User: A histidine on a helix of mouse macrophage mannose receptor 1, in a C-type lectin domain, lies where the CDR2 and CDR3 loops of a designed nanobody meet. How does this binder sit around it?

Target sequence: YGKSSYSLMKLKLPWHEAETYCKDHTSLLASILDPYSNAFAWMKMHPFNVPIWIALNSNLTNNEYTWTDRWRVRYTNWGADEPKLKSACVYMDVDGYWRTSYCNESFYFLCK

Starting nanobody: QVQLVESGGGLVQAGGSLRLACIASGRTSDINAMAWFRQAPGKEREFVAAIMWNSGRAYYGESVKGRFTISRDNAKNTVYLQMNRLKPEDTAVYFCAALLRGGFFDGLPESMNFWGQGTQVTVSS

Here is the predicted structure of the unmutated complex.
Amino acid sequence: YGKSSYSLMKLKLPWHEAETYCKDHTSLLASILDPYSNAFAWMKMHPFNVPIWIALNSNLTNNEYTWTDRWRVRYTNWGADEPKLKSACVYMDVDGYWRTSYCNESFYFLCK
Amino acid sequence: QVQLVESGGGLVQAGGSLRLACIASGRTSDINAMAWFRQAPGKEREFVAAIMWNSGRAYYGESVKGRFTISRDNAKNTVYLQMNRLKPEDTAVYFCAALLRGGFFDGLPESMNFWGQGTQVTVSS
Repeated sequence: YGKSSYSLMKLKLPWHEAETYCKDHTSLLASILDPYSNAFAWMKMHPFNVPIWIALNSNLTNNEYTWTDRWRVRYTNWGADEPKLKSACVYMDVDGYWRTSYCNESFYFLCK
Repeated sequence: QVQLVESGGGLVQAGGSLRLACIASGRTSDINAMAWFRQAPGKEREFVAAIMWNSGRAYYGESVKGRFTISRDNAKNTVYLQMNRLKPEDTAVYFCAALLRGGFFDGLPESMNFWGQGTQVTVSS
């Protein structure tokens, strides 16, 4: 995003706790709205070779994937056969592609 | 300026417990979070635990999760670290650190604004 920067949180948390952690620092779990932002996020995580939570999840009602900051989902970078889980949270894998996982899994995460 | 003073360190047998305290003084109204780090000889400072000042939410490093508990007393500007089931690997100098409002704690020591002098914890096998 324009003046925004991504910060990699080197703490492993479940998705909802990661969201709360970013808010505790007057920040948000990172939304990724274009391929340039995806590249920047990937650059932050790449030296550590770890998956990271991003701000995309699906709700139980319609299984629609939405950003928690309410930006429209226009750009996606799904890995092969993704999204494969219903009612799931989304992480960026070490290859920069997005994959679904259960929200109680703990990953590092990205705040913006 | 914020000054941080640790206390409660000492020698303890493996399996034992210690409770550290960190008292903050000076311009403490600007504190957003307080944290504990530790440093063993020849190693870099390692994140142990952090507590957000307003919410009271606590976060832990993987090596201490389930064994250590961070808590706070806002009226006394004091943070505690309860260390249970201590192991020889927990031997280190433990440092208290403070993060000011506007700061961002990413799990690394470079993010912290103020540091205490440290207190030695030694766990004998």

Reply: The structures and binding effects here are plausible, but all are computed predictions, not measurements. Numbering runs sequentially along each chain, not by an antibody scheme. The histidine is target H25, touched by binder M52, F104 and F105. On the same helix, target D24 pairs with binder R57 and Y59, while binder D106 and L108 meet the target loop at K10.

User: What happens with binder edits M52R in CDR2 and F104L in CDR3?

Reply: Predicted affinity falls, so the start is kept. M52 lies against target D24 and H25, and F104 covers target S7, M9, H25, S27 and C111. The edited design has no reliable pose, and neither edit can be singled out.

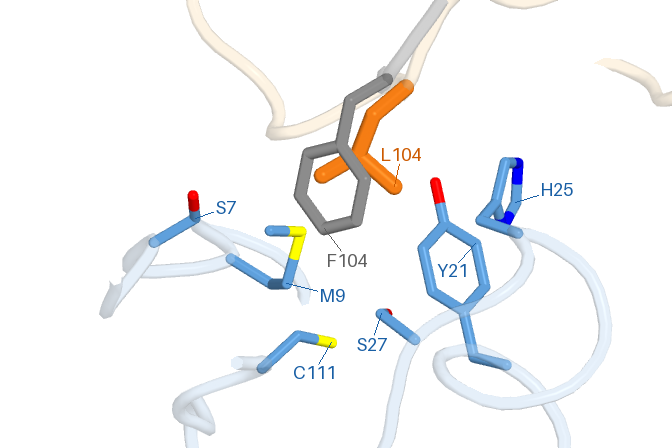
F104L is shown among target S7, M9, Y21, H25, S27 and C111, with the old side chain gray, the new one orange and target residues blue. Dashes in these pictures mark polar contacts in a single prediction; some don't hold up in repeat predictions, and the text doesn't count them.

User: And Y59N in CDR2 with G103H in CDR3?

Reply: The pair is predicted to be deleterious. Y59 rests on target L13 and Y21 and hydrogen bonds to target D24, whereas G103 only grazes target H25. One edit removes a ring and the other adds one, but where the new side chains settle is uncertain.

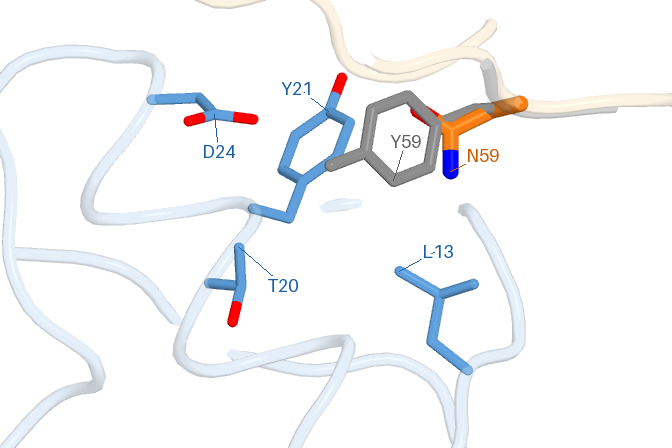
Y59N is shown with target L13, T20, Y21 and D24.

User: What does Y59N do alone?

Reply: It lowers predicted affinity relative to the start. No dependable pose emerges, but asparagine is probably too short and polar to replace a ring that covers target L13 and Y21 while holding a hydroxyl out to D24.

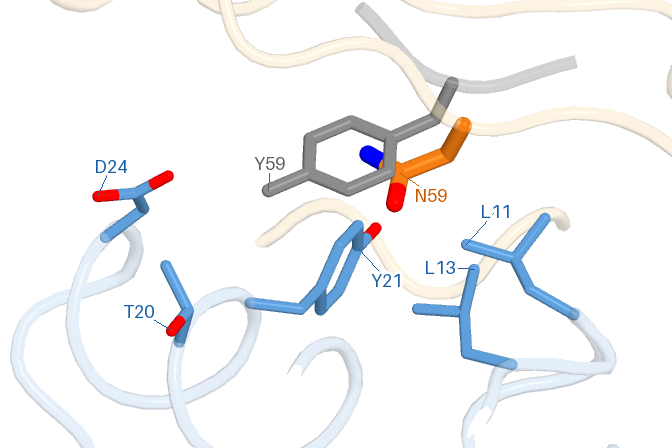
Y59N appears beside target L11, L13, T20, Y21 and D24.

User: How about R57L in CDR2?

Reply: Predicted affinity falls. R57 leans on target T20 and forms a salt bridge with target D24. The leucine's placement is unclear, but it has no charge to offer the aspartate, which likely accounts for the loss.

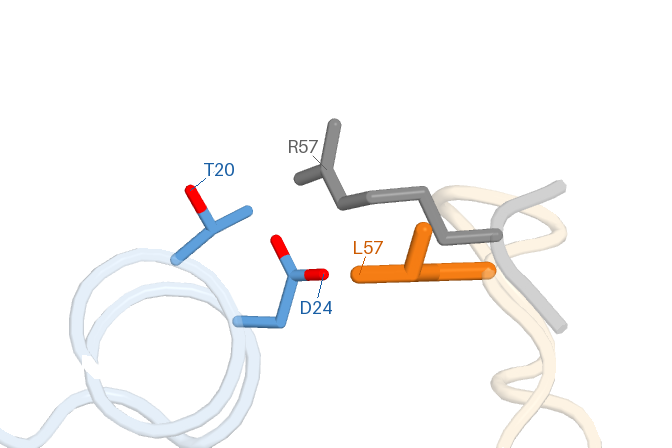
R57L is drawn with target T20 and D24.

User: What about F104Y in CDR3?

Reply: That edit is predicted to be deleterious. It adds only a hydroxyl to the ring lying across target M9, H25 and their neighbours, yet the binder can no longer be placed with confidence. The patch may have little room for a longer rigid side chain with a polar tip.

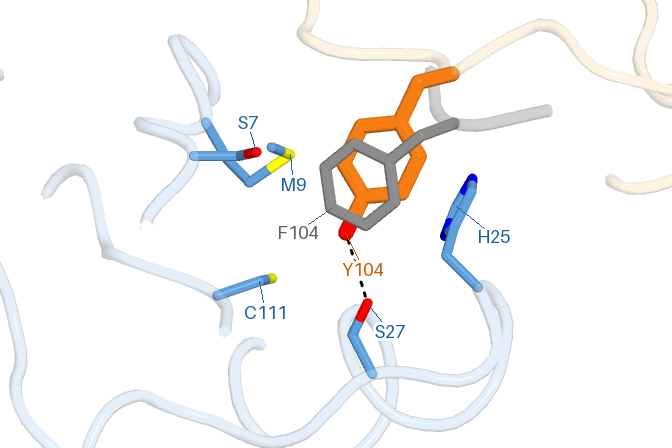
F104Y is shown among target S7, M9, H25, S27 and C111.

User: And L99F, near the start of CDR3?

Reply: Predicted affinity falls below that of the start. L99 only brushes target H25, and the variant has no trustworthy pose, so the contacts do not explain this result.

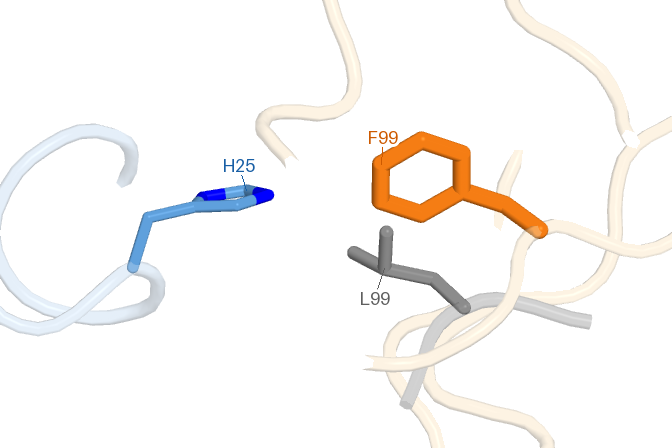
L99F appears beside target H25.

User: How does Y59W fare?

Reply: It is predicted to be deleterious. Tryptophan stays aromatic, but is bulkier and lacks the hydroxyl that tyrosine offers target D24. Its placement is unresolved. With asparagine also unfavorable, the surface at target L13 and Y21 seems to prefer tyrosine's particular size and shape.

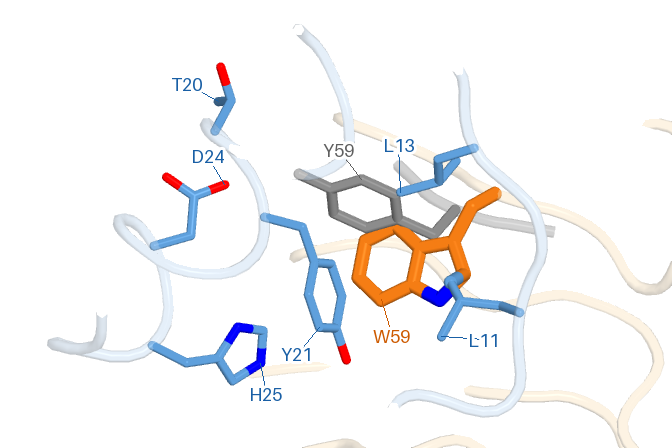
Y59W is drawn with target L11, L13, T20, Y21, D24 and H25.

User: What about F104M?

Reply: Predicted affinity rises sharply, making this the best design so far, and F104M is carried forward. Methionine keeps the contacts with target M9, H25 and C111 and gives up S7 and S27. Nearby, binder D106 gains a salt bridge with target K10, while binder F105 stops packing against target H25. A flexible, unbranched side chain may fit this patch better than either aromatic ring, letting CDR3 settle even though it touches less of the target at this position.

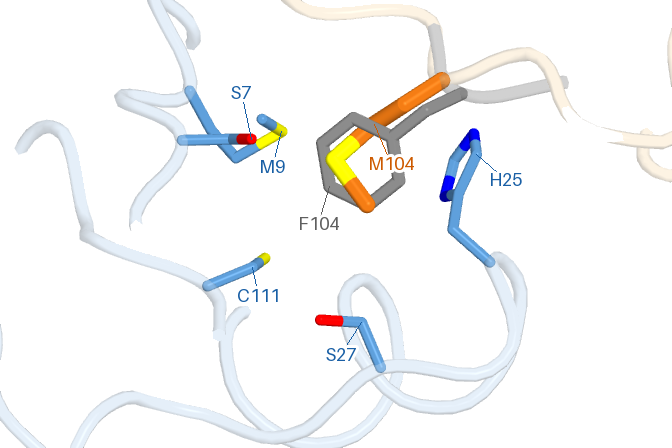
F104M is shown among target S7, M9, H25, S27 and C111.

User: On that design, what do F105Y and L108W in CDR3 do?

Reply: Together they are predicted to be strongly deleterious. F105 hydrogen bonds through its backbone to target Y21 and H25, and L108 lies along target K10. Both edits add bulk and might crowd the loop, but there is no reliable pose to show it, and their effects cannot be separated.

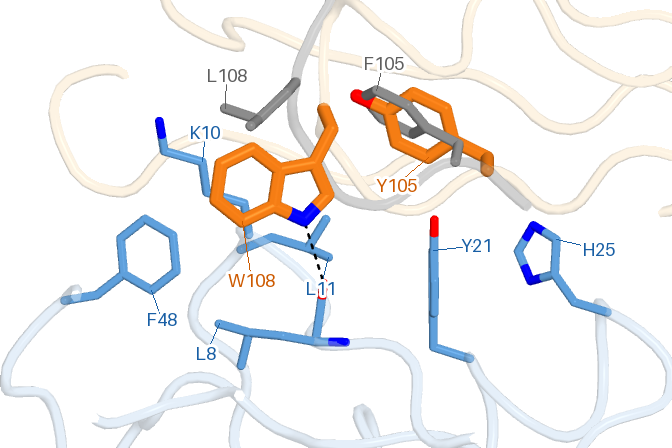
F105Y and L108W appear with target L8, K10, L11, Y21, H25 and F48.

User: And F105G?

Reply: Predicted affinity falls. Glycine retains the backbone hydrogen bonds to target Y21 and H25, and binder E62 picks up contact with target K12. However, binder M104 loses target C111, and binder D106 loses its salt bridge to target K10. The phenylalanine may help hold CDR3 in shape, which flexible glycine would do poorly.

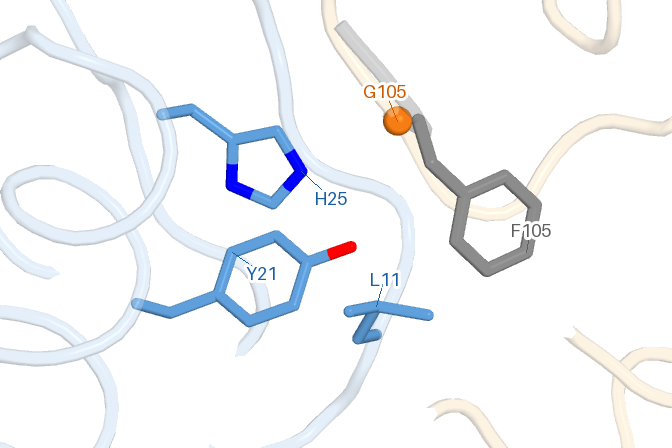
F105G is drawn with target L11, Y21 and H25.

User: What comes of L108Y?

Reply: The edit is predicted to be deleterious. Tyrosine keeps leucine's contact with target K10 and reaches target F48. Binder E62 and K65 also engage target K12, and binder F105 meets target L11. Yet binder M52 leaves target D24 and H25, and binder R57 leaves target T20. The nanobody seems to shift toward the target's loop at the expense of its helix.

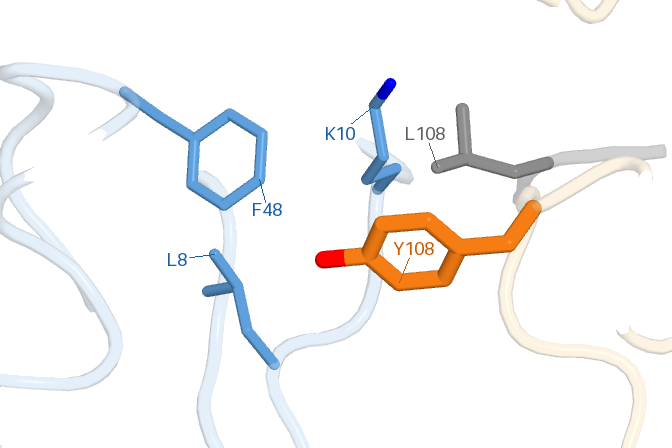
L108Y is shown beside target L8, K10 and F48.

User: How about D106M in CDR3?

Reply: Predicted affinity falls against the best design so far. Methionine still touches target M9, but both the salt bridge and the backbone-to-backbone hydrogen bond with target K10 disappear. A short polar side chain may be better at keeping the two backbones aligned.

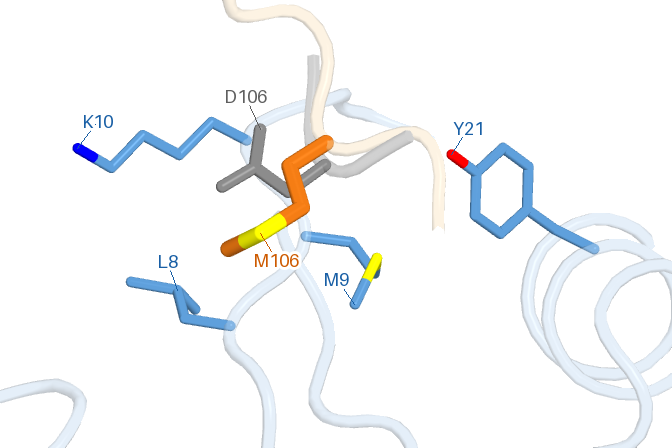
D106M appears with target L8, M9, K10 and Y21.

User: What if Y59W is combined with G107R in CDR3?

Reply: Predicted affinity falls steeply. Y59W, already unfavorable on the starting design, replaces the tyrosine that meets target L13, Y21 and D24. G107 skims target K10 and L11, where arginine may lack room. With no dependable pose, each edit's share is unknown.

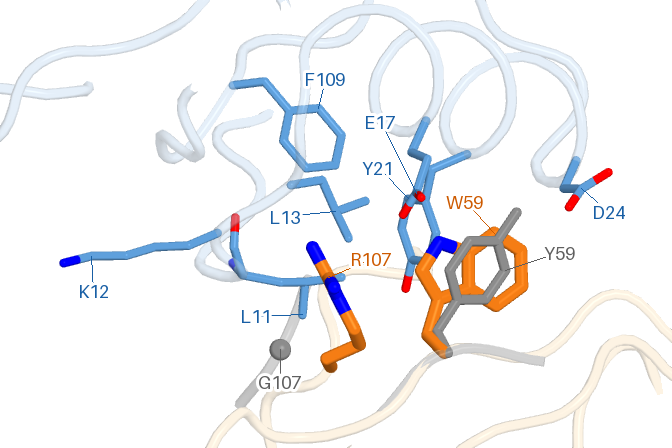
Y59W and G107R are laid onto the earlier design's pose, with target L11, K12, L13, E17, Y21, D24 and F109.

User: And S55D in CDR2 with F105Y?

Reply: This design is predicted to be strongly deleterious and cannot be placed reliably. S55 sits at the fringe of target D24, so an aspartate there could bring like charges together. F105Y might disturb the backbone bonds to target Y21 and H25. It occurs in both this pair and the one with L108W, but neither isolates it.

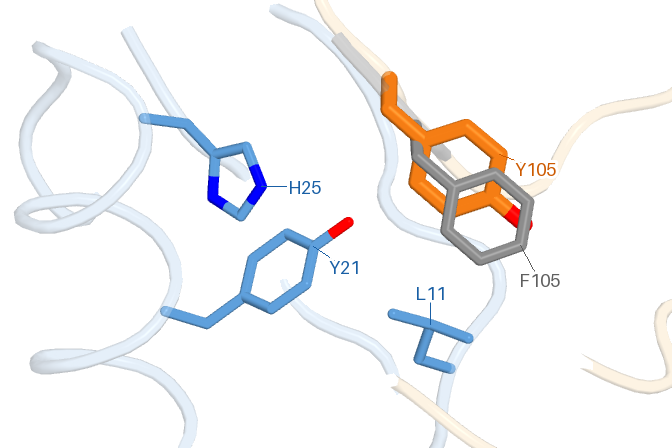
F105Y is drawn with target L11, Y21 and H25.

User: What about R57H and Y59M, both in CDR2?

Reply: There is a large fall in predicted affinity. R57 and Y59 supply the salt bridge and hydrogen bond to target D24. Histidine is shorter than arginine and mostly uncharged, and methionine has neither ring nor hydroxyl. The new contacts are uncertain, but the pair probably gives up both polar links.

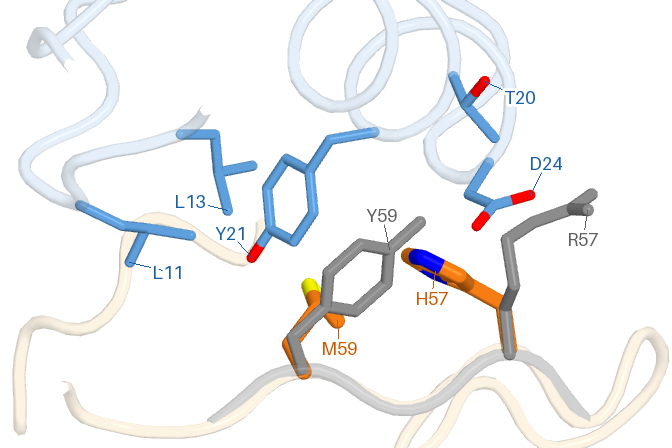
R57H and Y59M are overlaid on the earlier design's pose, with target L11, L13, T20, Y21 and D24.

User: How does Y59W do with L99H?

Reply: The combination is predicted to be highly deleterious. It replaces the tyrosine beside target Y21 and D24, and puts a polar ring where leucine grazes target H25. No clear pose results. Edits at each position were unfavorable on the starting design, so both may contribute.

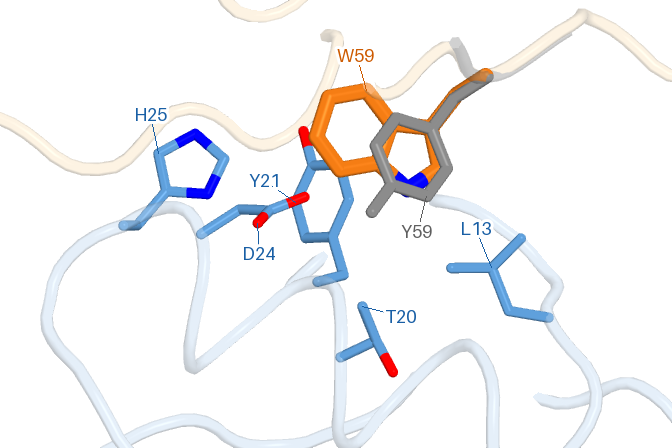
Y59W is laid onto the earlier design's pose, with target L13, T20, Y21, D24 and H25.

User: What do N32F and A33L in CDR1 do?

Reply: Predicted affinity rises, and both edits join F104M in the best design so far. N32 only brushes target D24 and H25, whereas F32 packs against H25. A33 has no steady contact, and L33 just reaches target Y21. Binder E62 gains contact with target K12, and binder K65 hydrogen bonds to that residue's backbone. In exchange, binder M52 loses target H25, binder M104 loses target C111, and binder Y59 loses its hydrogen bond to target D24. Added nonpolar cover on the helix may outweigh those losses, though neither edit can be credited alone.

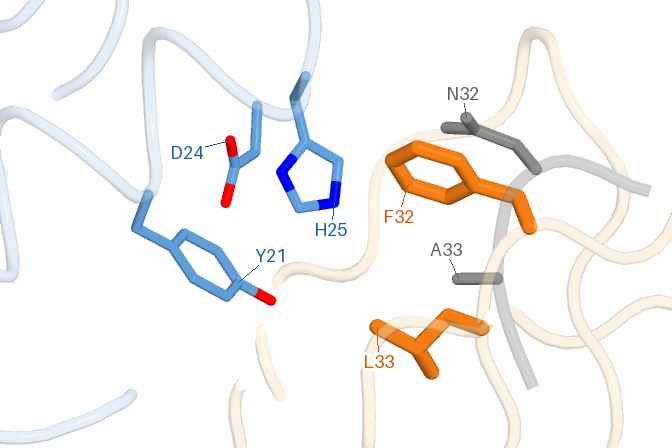
N32F and A33L are shown with target Y21, D24 and H25.

User: From there, what about D106N?

Reply: It is predicted to be neutral, so D106 stays. Asparagine keeps both the contact with target M9 and the backbone bond with target K10. The aspartate shows no salt bridge in this background. Taken with D106M, this suggests that a compact polar shape matters more here than charge.

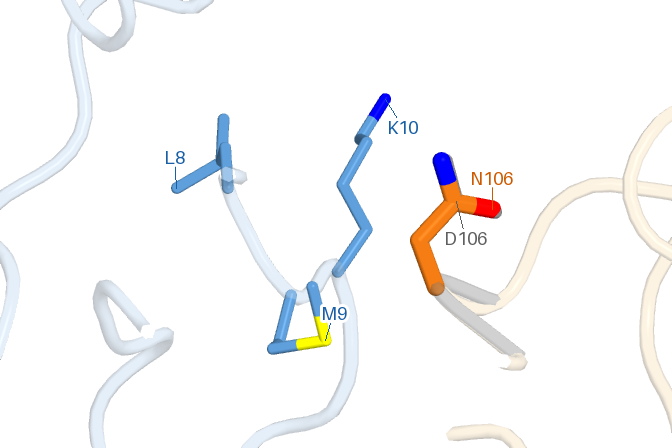
D106N appears beside target L8, M9 and K10.

User: And G107K?

Reply: Predicted affinity falls sharply. Glycine makes only glancing contact with target K10 and L11, and the lysine variant has no reliable pose. The loop may need glycine's small size or backbone freedom, and a positive charge could also repel target K10. Either reading fits the design containing G107R.

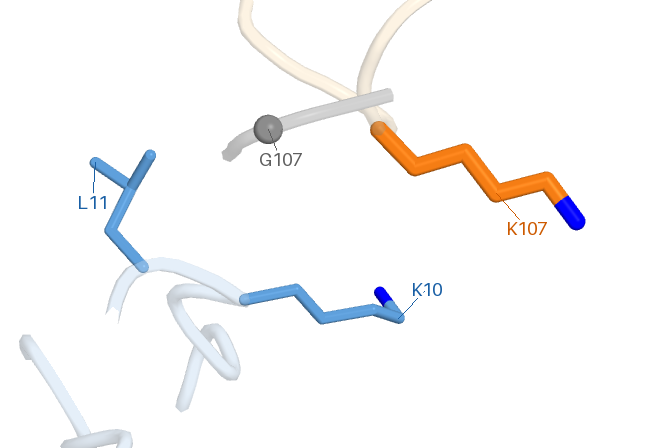
G107K is overlaid on the earlier design's pose, with target K10 and L11.

User: Which design is best overall?

Reply: The one carrying N32F, A33L and F104M. Its predicted affinity is far above that of the start, and its modelled interface is moderately confident.

Its sequence is: QVQLVESGGGLVQAGGSLRLACIASGRTSDIFLMAWFRQAPGKEREFVAAIMWNSGRAYYGESVKGRFTISRDNAKNTVYLQMNRLKPEDTAVYFCAALLRGGMFDGLPESMNFWGQGTQVTVSS

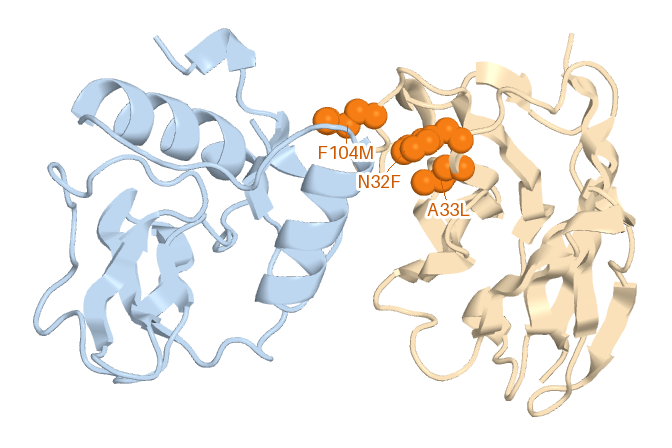
The whole final complex is shown with the target pale blue, the binder pale orange and the side chains that differ from the start as orange spheres.

User: So what does this target want from a binder?

Reply: The predictions favor nonpolar cover around target H25, from a flexible methionine at binder 104, which also meets target M9, and from binder F32 paired with L33. Along the helix, they favor binder R57 for the salt bridge to target D24, with binder M52 alongside, and tyrosine at binder 59 against target L13 and Y21.

In CDR3, they favor keeping the backbone hydrogen bonds to target Y21, H25 and K10, with phenylalanine at 105, aspartate or asparagine at 106, glycine at 107 and leucine at 108. Binder framework residues F47, E62 and K65 complete the interface at target L11 and K12.

On the binder, the predictions argue against replacing R57 or Y59, placing aromatic rings at 99, 104 or 108, stripping the side chain from 105, or putting a long positive side chain at 107. They also disfavor gaining contacts on the target's loop at the cost of those on its helix.